# Minibinder variants against a Sharpea MarR regulator

The target is a MarR family DNA-binding transcriptional regulator from Sharpea.

Target sequence: MDNIKINFMNVISNVFTSVMKAQEEYIRHSEYSNLSLTEMHVLEAVKKENFPTMSNVSARLKITIGTLTTNVKTIIKKGYLTKKPYPKDHRFMILSLTPRGEDALKVHDQFHQEIIHILDHAIPESEFSFVYHAFEQVQDEVKTFNEELKNKNKGQSQ

Starting binder: SDEEEETLEAFADILSGESDDFDTYLIFQALVAIVARENGLTSEDDVVEILREVLKEVFRRNR

Nothing here is measured: all structures and effects on binding are computed predictions.

## Helix 2 and its surroundings

Consider F28Y+L31F+V32L. In the starting binder, the first incumbent, Phe28 touches target Phe16 and Phe135, Leu31 touches target Ile12 and Val15, and Val32 touches target Phe8, Val131 and Phe135. Relative to the incumbent, predicted affinity is lowered, and the mutant is dropped. Binder Tyr28 trades both target phenylalanines for Ile12, Phe31 shifts toward target Val11, and Leu32 loses target Val131. Three enlargements together may overfill this hydrophobic core.

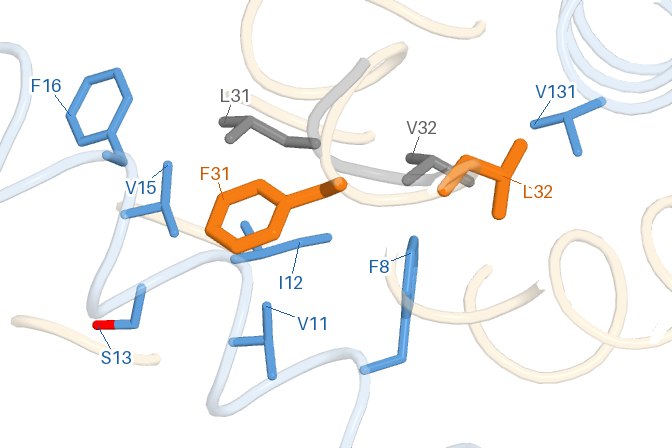
V32L and L31F, with old side chains gray and new ones orange, beside target Phe8, Val11, Ile12 and Val15 in blue. Only one of the repeated predictions is pictured each time, with dashes for its possible hydrogen bonds; the text follows the consensus of the predictions, so the two can differ.

In I34L+A36Y+L41S, the outgoing Ile34 contacts target Ile123, while Ala36 meets target Phe130, which binder Leu41 only grazes. Carrying these replacements, the binder is predicted to be severely impaired relative to the incumbent. It cannot be placed reliably, so crowding by the tyrosine is only a guess.

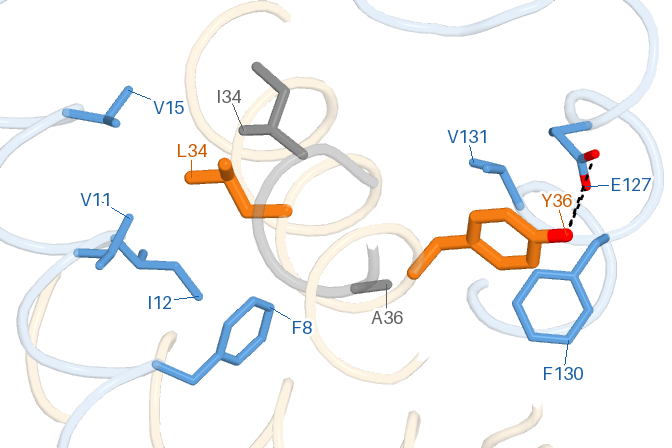
I34L and A36Y with target Phe8, Glu127, Phe130 and Val131.

S16E+Q29N+N39D replaces a serine brushing target Val142, a glutamine against target Tyr132 and Phe135, and an asparagine hydrogen-bonded to target Asn7. In predicted binding, this is a step backward from the incumbent. No dependable complex emerges to show whether the added charges or the shorter amide matter.

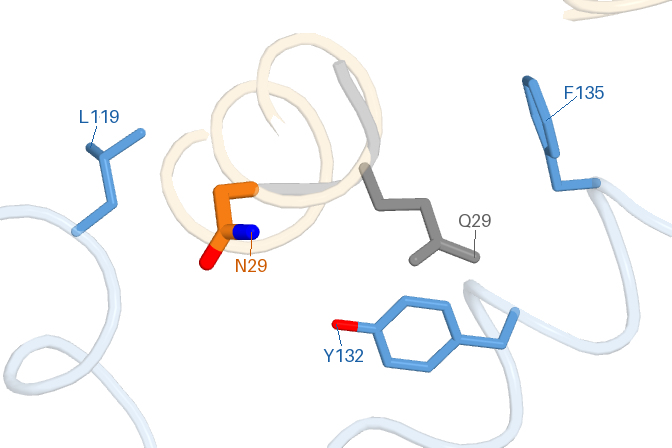
Q29N with target Leu119, Tyr132 and Phe135.

In A10K+A30Y+I50L, binder Ala10 has no stable partner, Ala30 touches target Leu119, and Ile50 touches target Phe8. The combination appears beneficial to predicted binding and becomes the incumbent. Binder Tyr30 spreads across target Leu119, Ile123 and Phe128 and hydrogen-bonds to Asp120. Binder Lys10 reaches target Phe16, and Leu50 adds target Lys5. Tyrosine plausibly suits a greasy patch with an acidic rim, though its contribution is not isolated.

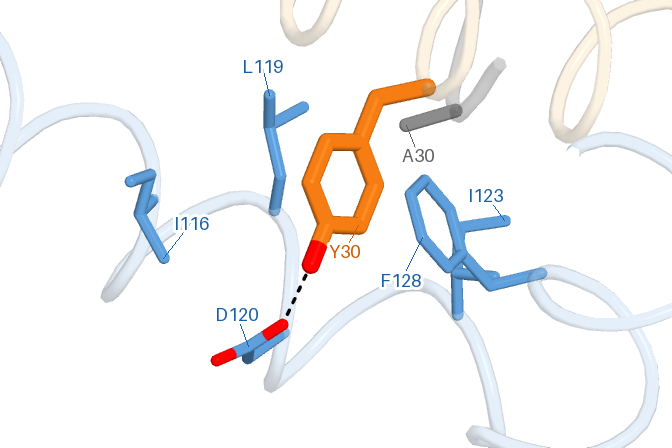
A30Y among target Leu119, Asp120, Ile123 and Phe128.

## The loops and adjoining helices

Consider S19W, at a loop serine that skims target Lys62. Modelled affinity falls below the incumbent's. The tryptophan settles on target Phe16, while binder Thr7 loses that ring and binder Phe11 and Ile14 lose target Phe135. The new contact seems to come at the cost of displacing helix 1.

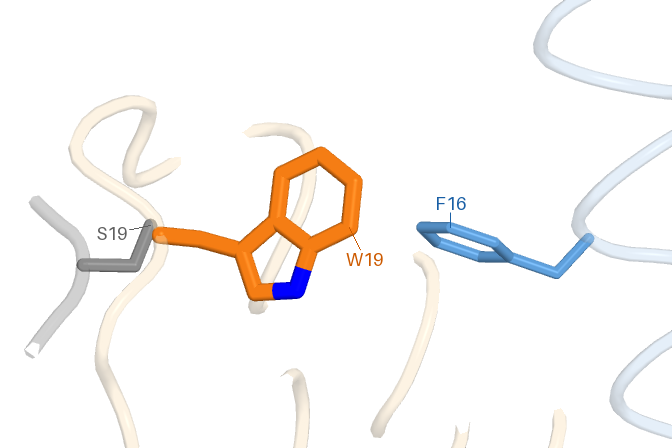
S19W beside target Phe16.

Q29L+T42F+L50R removes a glutamine lying on target Phe128 and Phe135, a threonine grazing target Phe130, and a leucine against target Lys5 and Phe8. With these replacements, computed binding is greatly impaired against the incumbent. The binding geometry is unresolved, but arginine seems ill suited to a site between a positive charge and a hydrophobic ring.

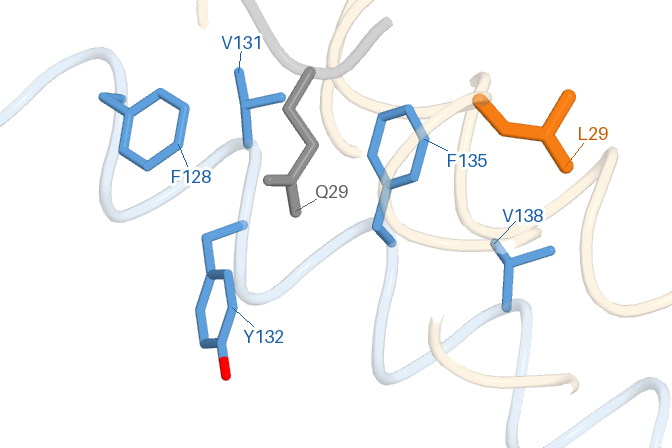
Q29L, overlaid on the earlier design's pose, with target Phe128, Tyr132 and Phe135.

In E18D+I34F+E44L, binder Glu18 forms a salt bridge and backbone hydrogen bond with target Lys62, Ile34 meets target Ile123, and Glu44 lies on target His133 and Ala134. For predicted binding, the mutant is neither a clear gain nor a loss, so the incumbent stays. Binder Asp18 releases the lysine, while Phe34 and Leu44 keep their predecessors' partners. The salt bridge may be worth little.

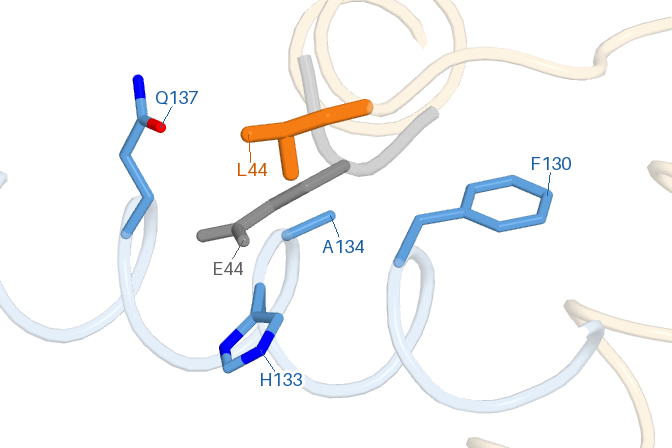
E44L with target Phe130, His133, Ala134 and Gln137.

E18R+Q29D+L41I changes that same glutamate, the glutamine on target Phe128 and Phe135, and the leucine grazing target Phe130. It appears inconsequential for modelled binding and is not kept. Binder Arg18 has no steady partner, Asp29 keeps both rings and adds target Tyr132, and Ile41 remains marginal. Again the bridge looks dispensable.

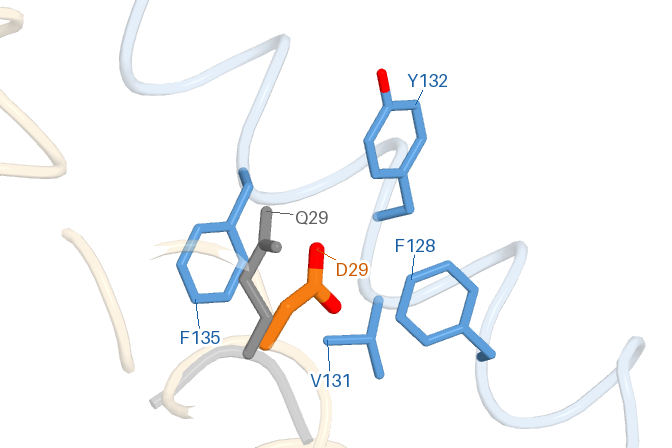
Q29D with target Phe128, Tyr132 and Phe135.

## Around target Phe16 and Phe128

Consider T7L+L8Q+Y30W. Binder Thr7 touches target Phe16, Leu8 touches target Met9, and Tyr30 spans its hydrophobic patch while bonding to target Asp120. Relative to the incumbent, expected affinity is lowered. Binder Leu7 adds target Ile12 and Ser13, and Gln8 keeps target Met9, but Trp30 loses target Phe128 and the hydrogen bond. The larger ring may fit less well.

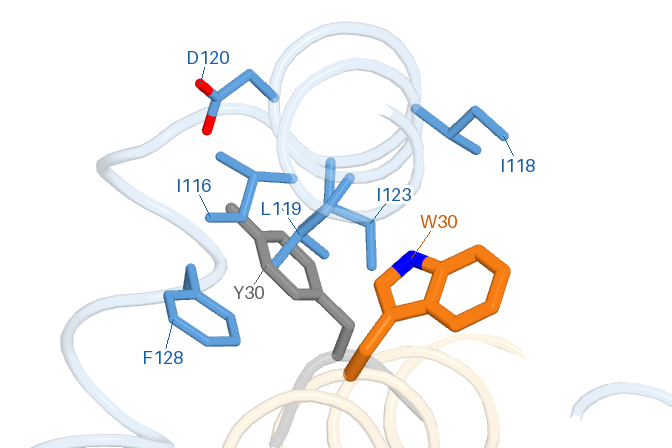
Y30W among target Leu119, Asp120, Ile123 and Phe128.

E4D+K10E+Y30F+R52P replaces a glutamate brushing target Ser13, the lysine on target Phe16, the same tyrosine, and an arginine paired with target Glu141. Carrying all four, the binder is predicted to bind far more weakly than the incumbent. Binder Asp4 and Glu10 make little or no contact, Phe30 retains the packing without the hydrogen bond, and Pro52 touches target Val138 and Glu141 without a salt bridge. Proline may also distort helix 3.

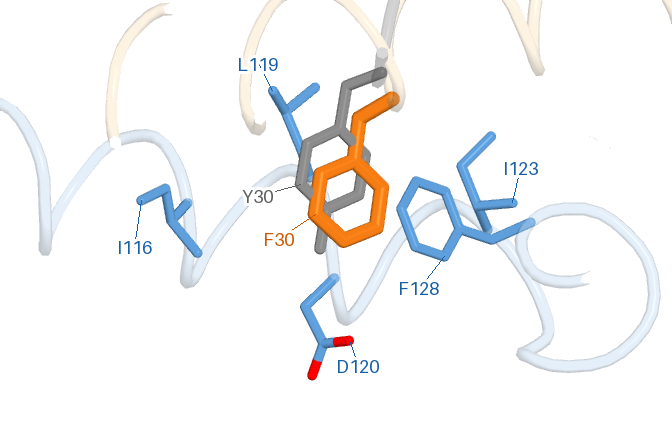
Y30F with target Leu119, Asp120, Ile123 and Phe128.

In I27K+R37T+L50R+E57R, binder Ile27 rests on target Phe16 and Val19, and Arg37 bonds to target Glu127 and the Ala122 backbone. Binder Leu50 meets target Lys5 and Phe8, and Glu57 meets target Met9. In computed binding, this is a long step backward from the incumbent. No trustworthy placement is found; putting positive charges against hydrophobic surface is a plausible cause.

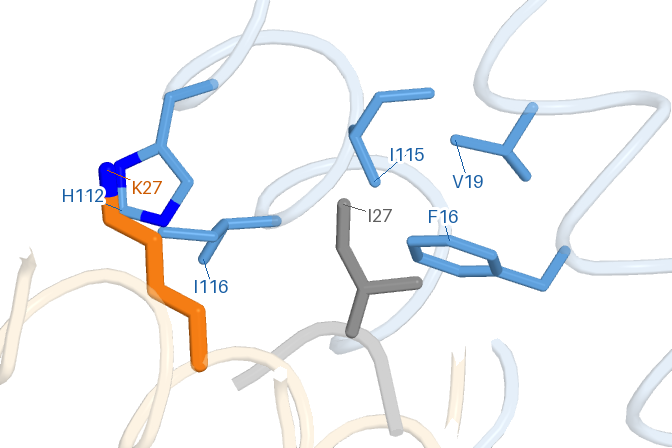
I27K, overlaid on the earlier design's pose, with target Phe16, Val19 and Ile115.

Q29Y changes only the glutamine against target Phe128 and Phe135. It appears beneficial to predicted binding and gives the new incumbent. The tyrosine contacts target Val131 and Tyr132 and hydrogen-bonds to the target's Phe128 backbone. Its reach probably helps, although small contact shifts elsewhere may contribute.

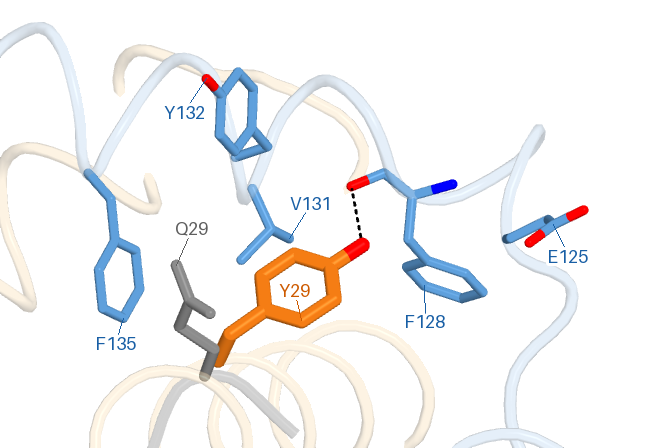
Q29Y with target Phe128, Val131, Tyr132 and Phe135.

## The His112 region and helix 3

Consider S16T+Y25M+L26E+Y29M. Binder Ser16 touches target Val142, Tyr25 touches target Phe135, Leu26 touches target Ile116, and Tyr29 holds the contacts just described. Relative to the incumbent, predicted affinity is raised, and all four replacements carry forward. Binder Thr16 and Met25 keep the old partners, Glu26 adds a hydrogen bond to target His112, and Met29 contacts target Phe128, Val131, Tyr132 and Phe135. Flexible methionine may mould to this aromatic patch, but the credit cannot be divided.

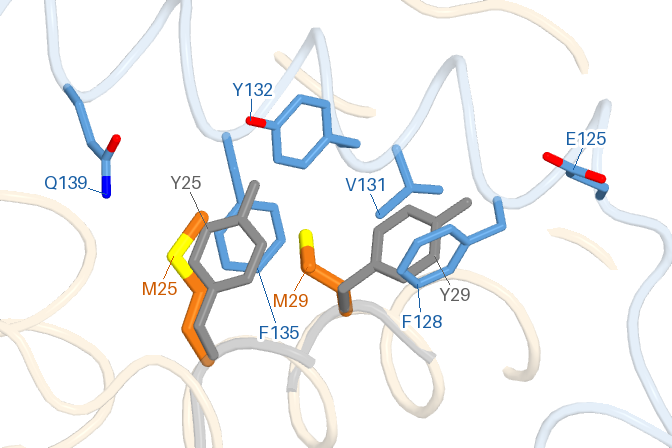
Y29M and Y25M with target Phe128, Val131, Tyr132 and Phe135.

In D23T+E44W+E53W, binder Asp23 hydrogen-bonds to target His108 and leans on target His112, Glu44 lies on target His133 and Ala134, and Glu53 touches target Met1. With these replacements, modelled binding is badly impaired relative to the incumbent. Binder Trp44 bonds to target Gln137 and Trp53 reaches target Lys5 and Met9, but binder Thr23 and Glu26 lack the histidine hydrogen bonds. Those losses may outweigh the added surface.

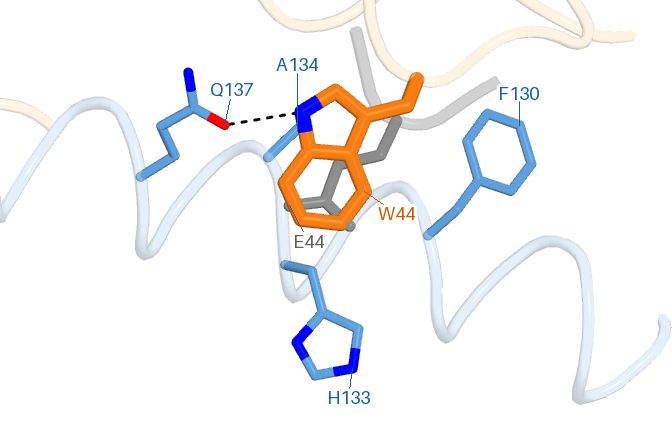
E44W with target His133, Ala134 and Gln137.

E3I+K10D+L31K+E53R replaces a glutamate skimming target Thr17, the lysine on target Phe16, the leucine against target Ile12 and Val15, and the glutamate on target Met1. For predicted binding, it is a large step back from the incumbent. The complex is too uncertain to read, though burying binder Lys31 among nonpolar side chains would likely be costly.

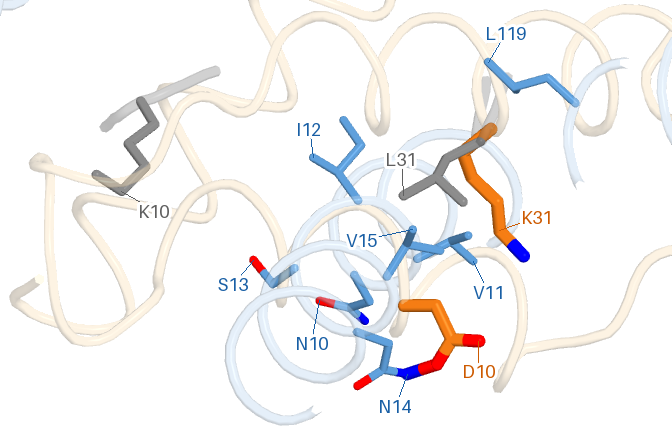
L31K and K10D with target Val11, Ile12, Val15 and Leu119.

K10F+E26H+V48Y alters that lysine again, the glutamate bonded to target His112, and a valine on target Ala134 and Gln137. It appears strongly detrimental to computed binding. Binder Phe10 keeps target Phe16, His26 packs without the hydrogen bond, and Tyr48 leaves target Ala134 and bonds to target Glu141. Binder Met25 also loses target Phe135. The missing histidine bond or extra bulk could be responsible.

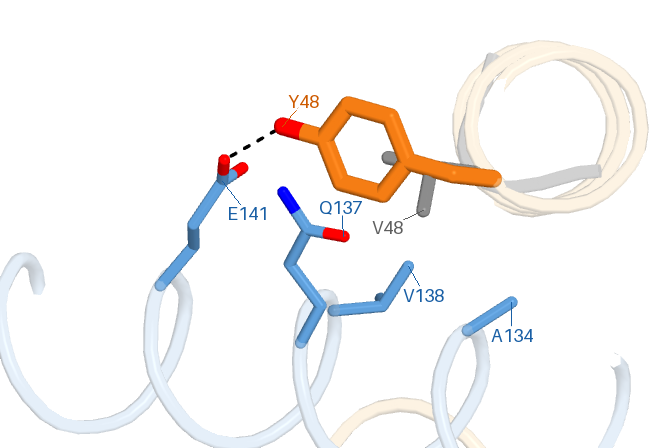
V48Y with target Ala134, Gln137, Val138 and Glu141.

Consider E18N, at a loop glutamate that now has no steady target partner. Predicted affinity is neither appreciably raised nor lowered, and the incumbent stands. Asparagine finds no partner either, consistent with a tolerant position.

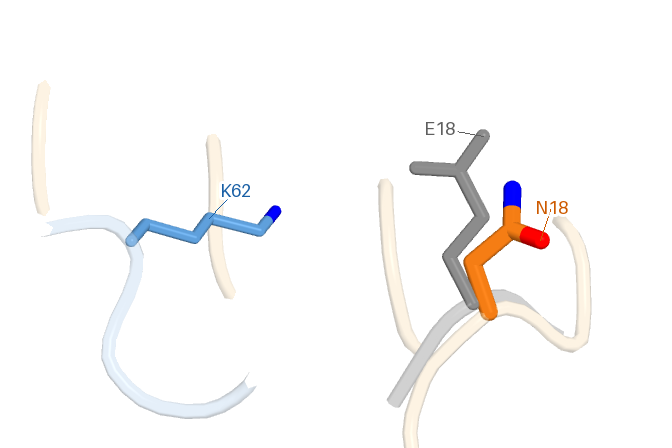
E18N with target Lys62.

D23T+Y30N+V47W replaces the aspartate bonded to target His108, the tyrosine covering target Ile116, Leu119, Asp120, Ile123 and Phe128, and a valine against target Phe130, Val131 and Ala134. Carrying these, the binder is expected to be greatly impaired relative to the incumbent. Its position is undetermined; asparagine may underfill one site while tryptophan overfills another.

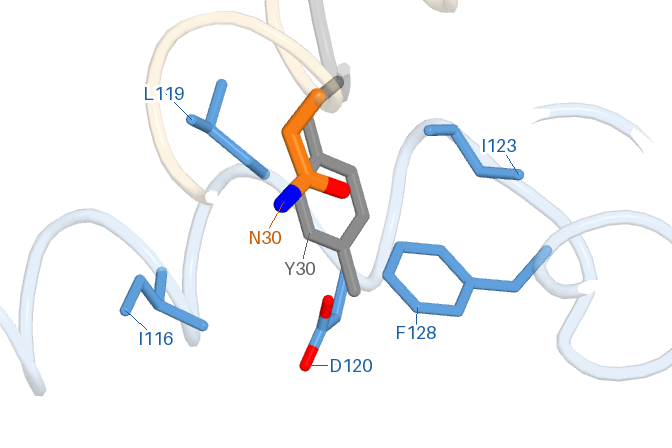
Y30N among target Ile116, Leu119, Asp120, Ile123 and Phe128.

D23L changes only the aspartate that bonds to target His108, touches target His112 and sits near the like-charged target Asp109. In predicted binding, it is a step backward from the incumbent. Leucine keeps only target His112, suggesting that the hydrogen bond is worth more than relief from charge repulsion.

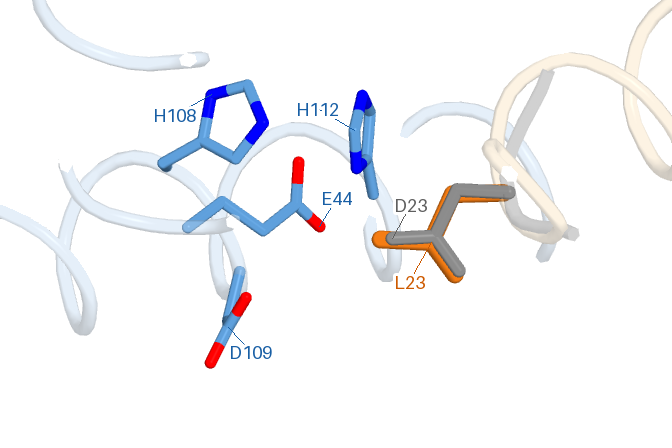
D23L with target His108, Asp109 and His112.

## The whole interface

The best design carries A10K+S16T+Y25M+L26E+Q29M+A30Y+I50L. It is predicted to bind far better than the start, with a confidently modelled interface.

Final binder: SDEEEETLEKFADILTGESDDFDTMEIFMYLVAIVARENGLTSEDDVVELLREVLKEVFRRNR

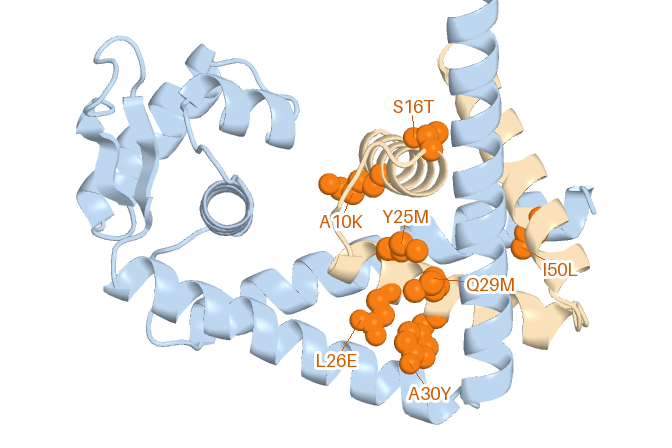
The final complex, with the target pale blue, the binder pale orange and side chains that differ from the start as orange spheres.

The predictions favor a closely fitted hydrophobic core, with binder Phe11, Leu15, Phe28, Leu31, Val32, Val47 and Leu51 covering the target surface around Phe8, Ile12, Phe16, Val131 and Phe135. They favor a long or aromatic side chain at binder position 29: tyrosine helps on its own, and methionine appears in the best combination. At position 30, tyrosine offers both packing and a hydrogen bond to target Asp120.

At the rim, they favor polar partners for target His108 and His112, supplied by binder Asp23 and Glu26. Binder Lys10 and Leu50 also look worth keeping, while position 18 tolerates varied polar residues.

The predictions argue against tryptophan at binder position 19 and leucine at 23. More tentatively, since the evidence comes from combined replacements, they discourage positive charge at 27, 31 and 50, acids at 10, proline in helix 3, and large aromatics in place of the small side chains at 36, 47 and 48.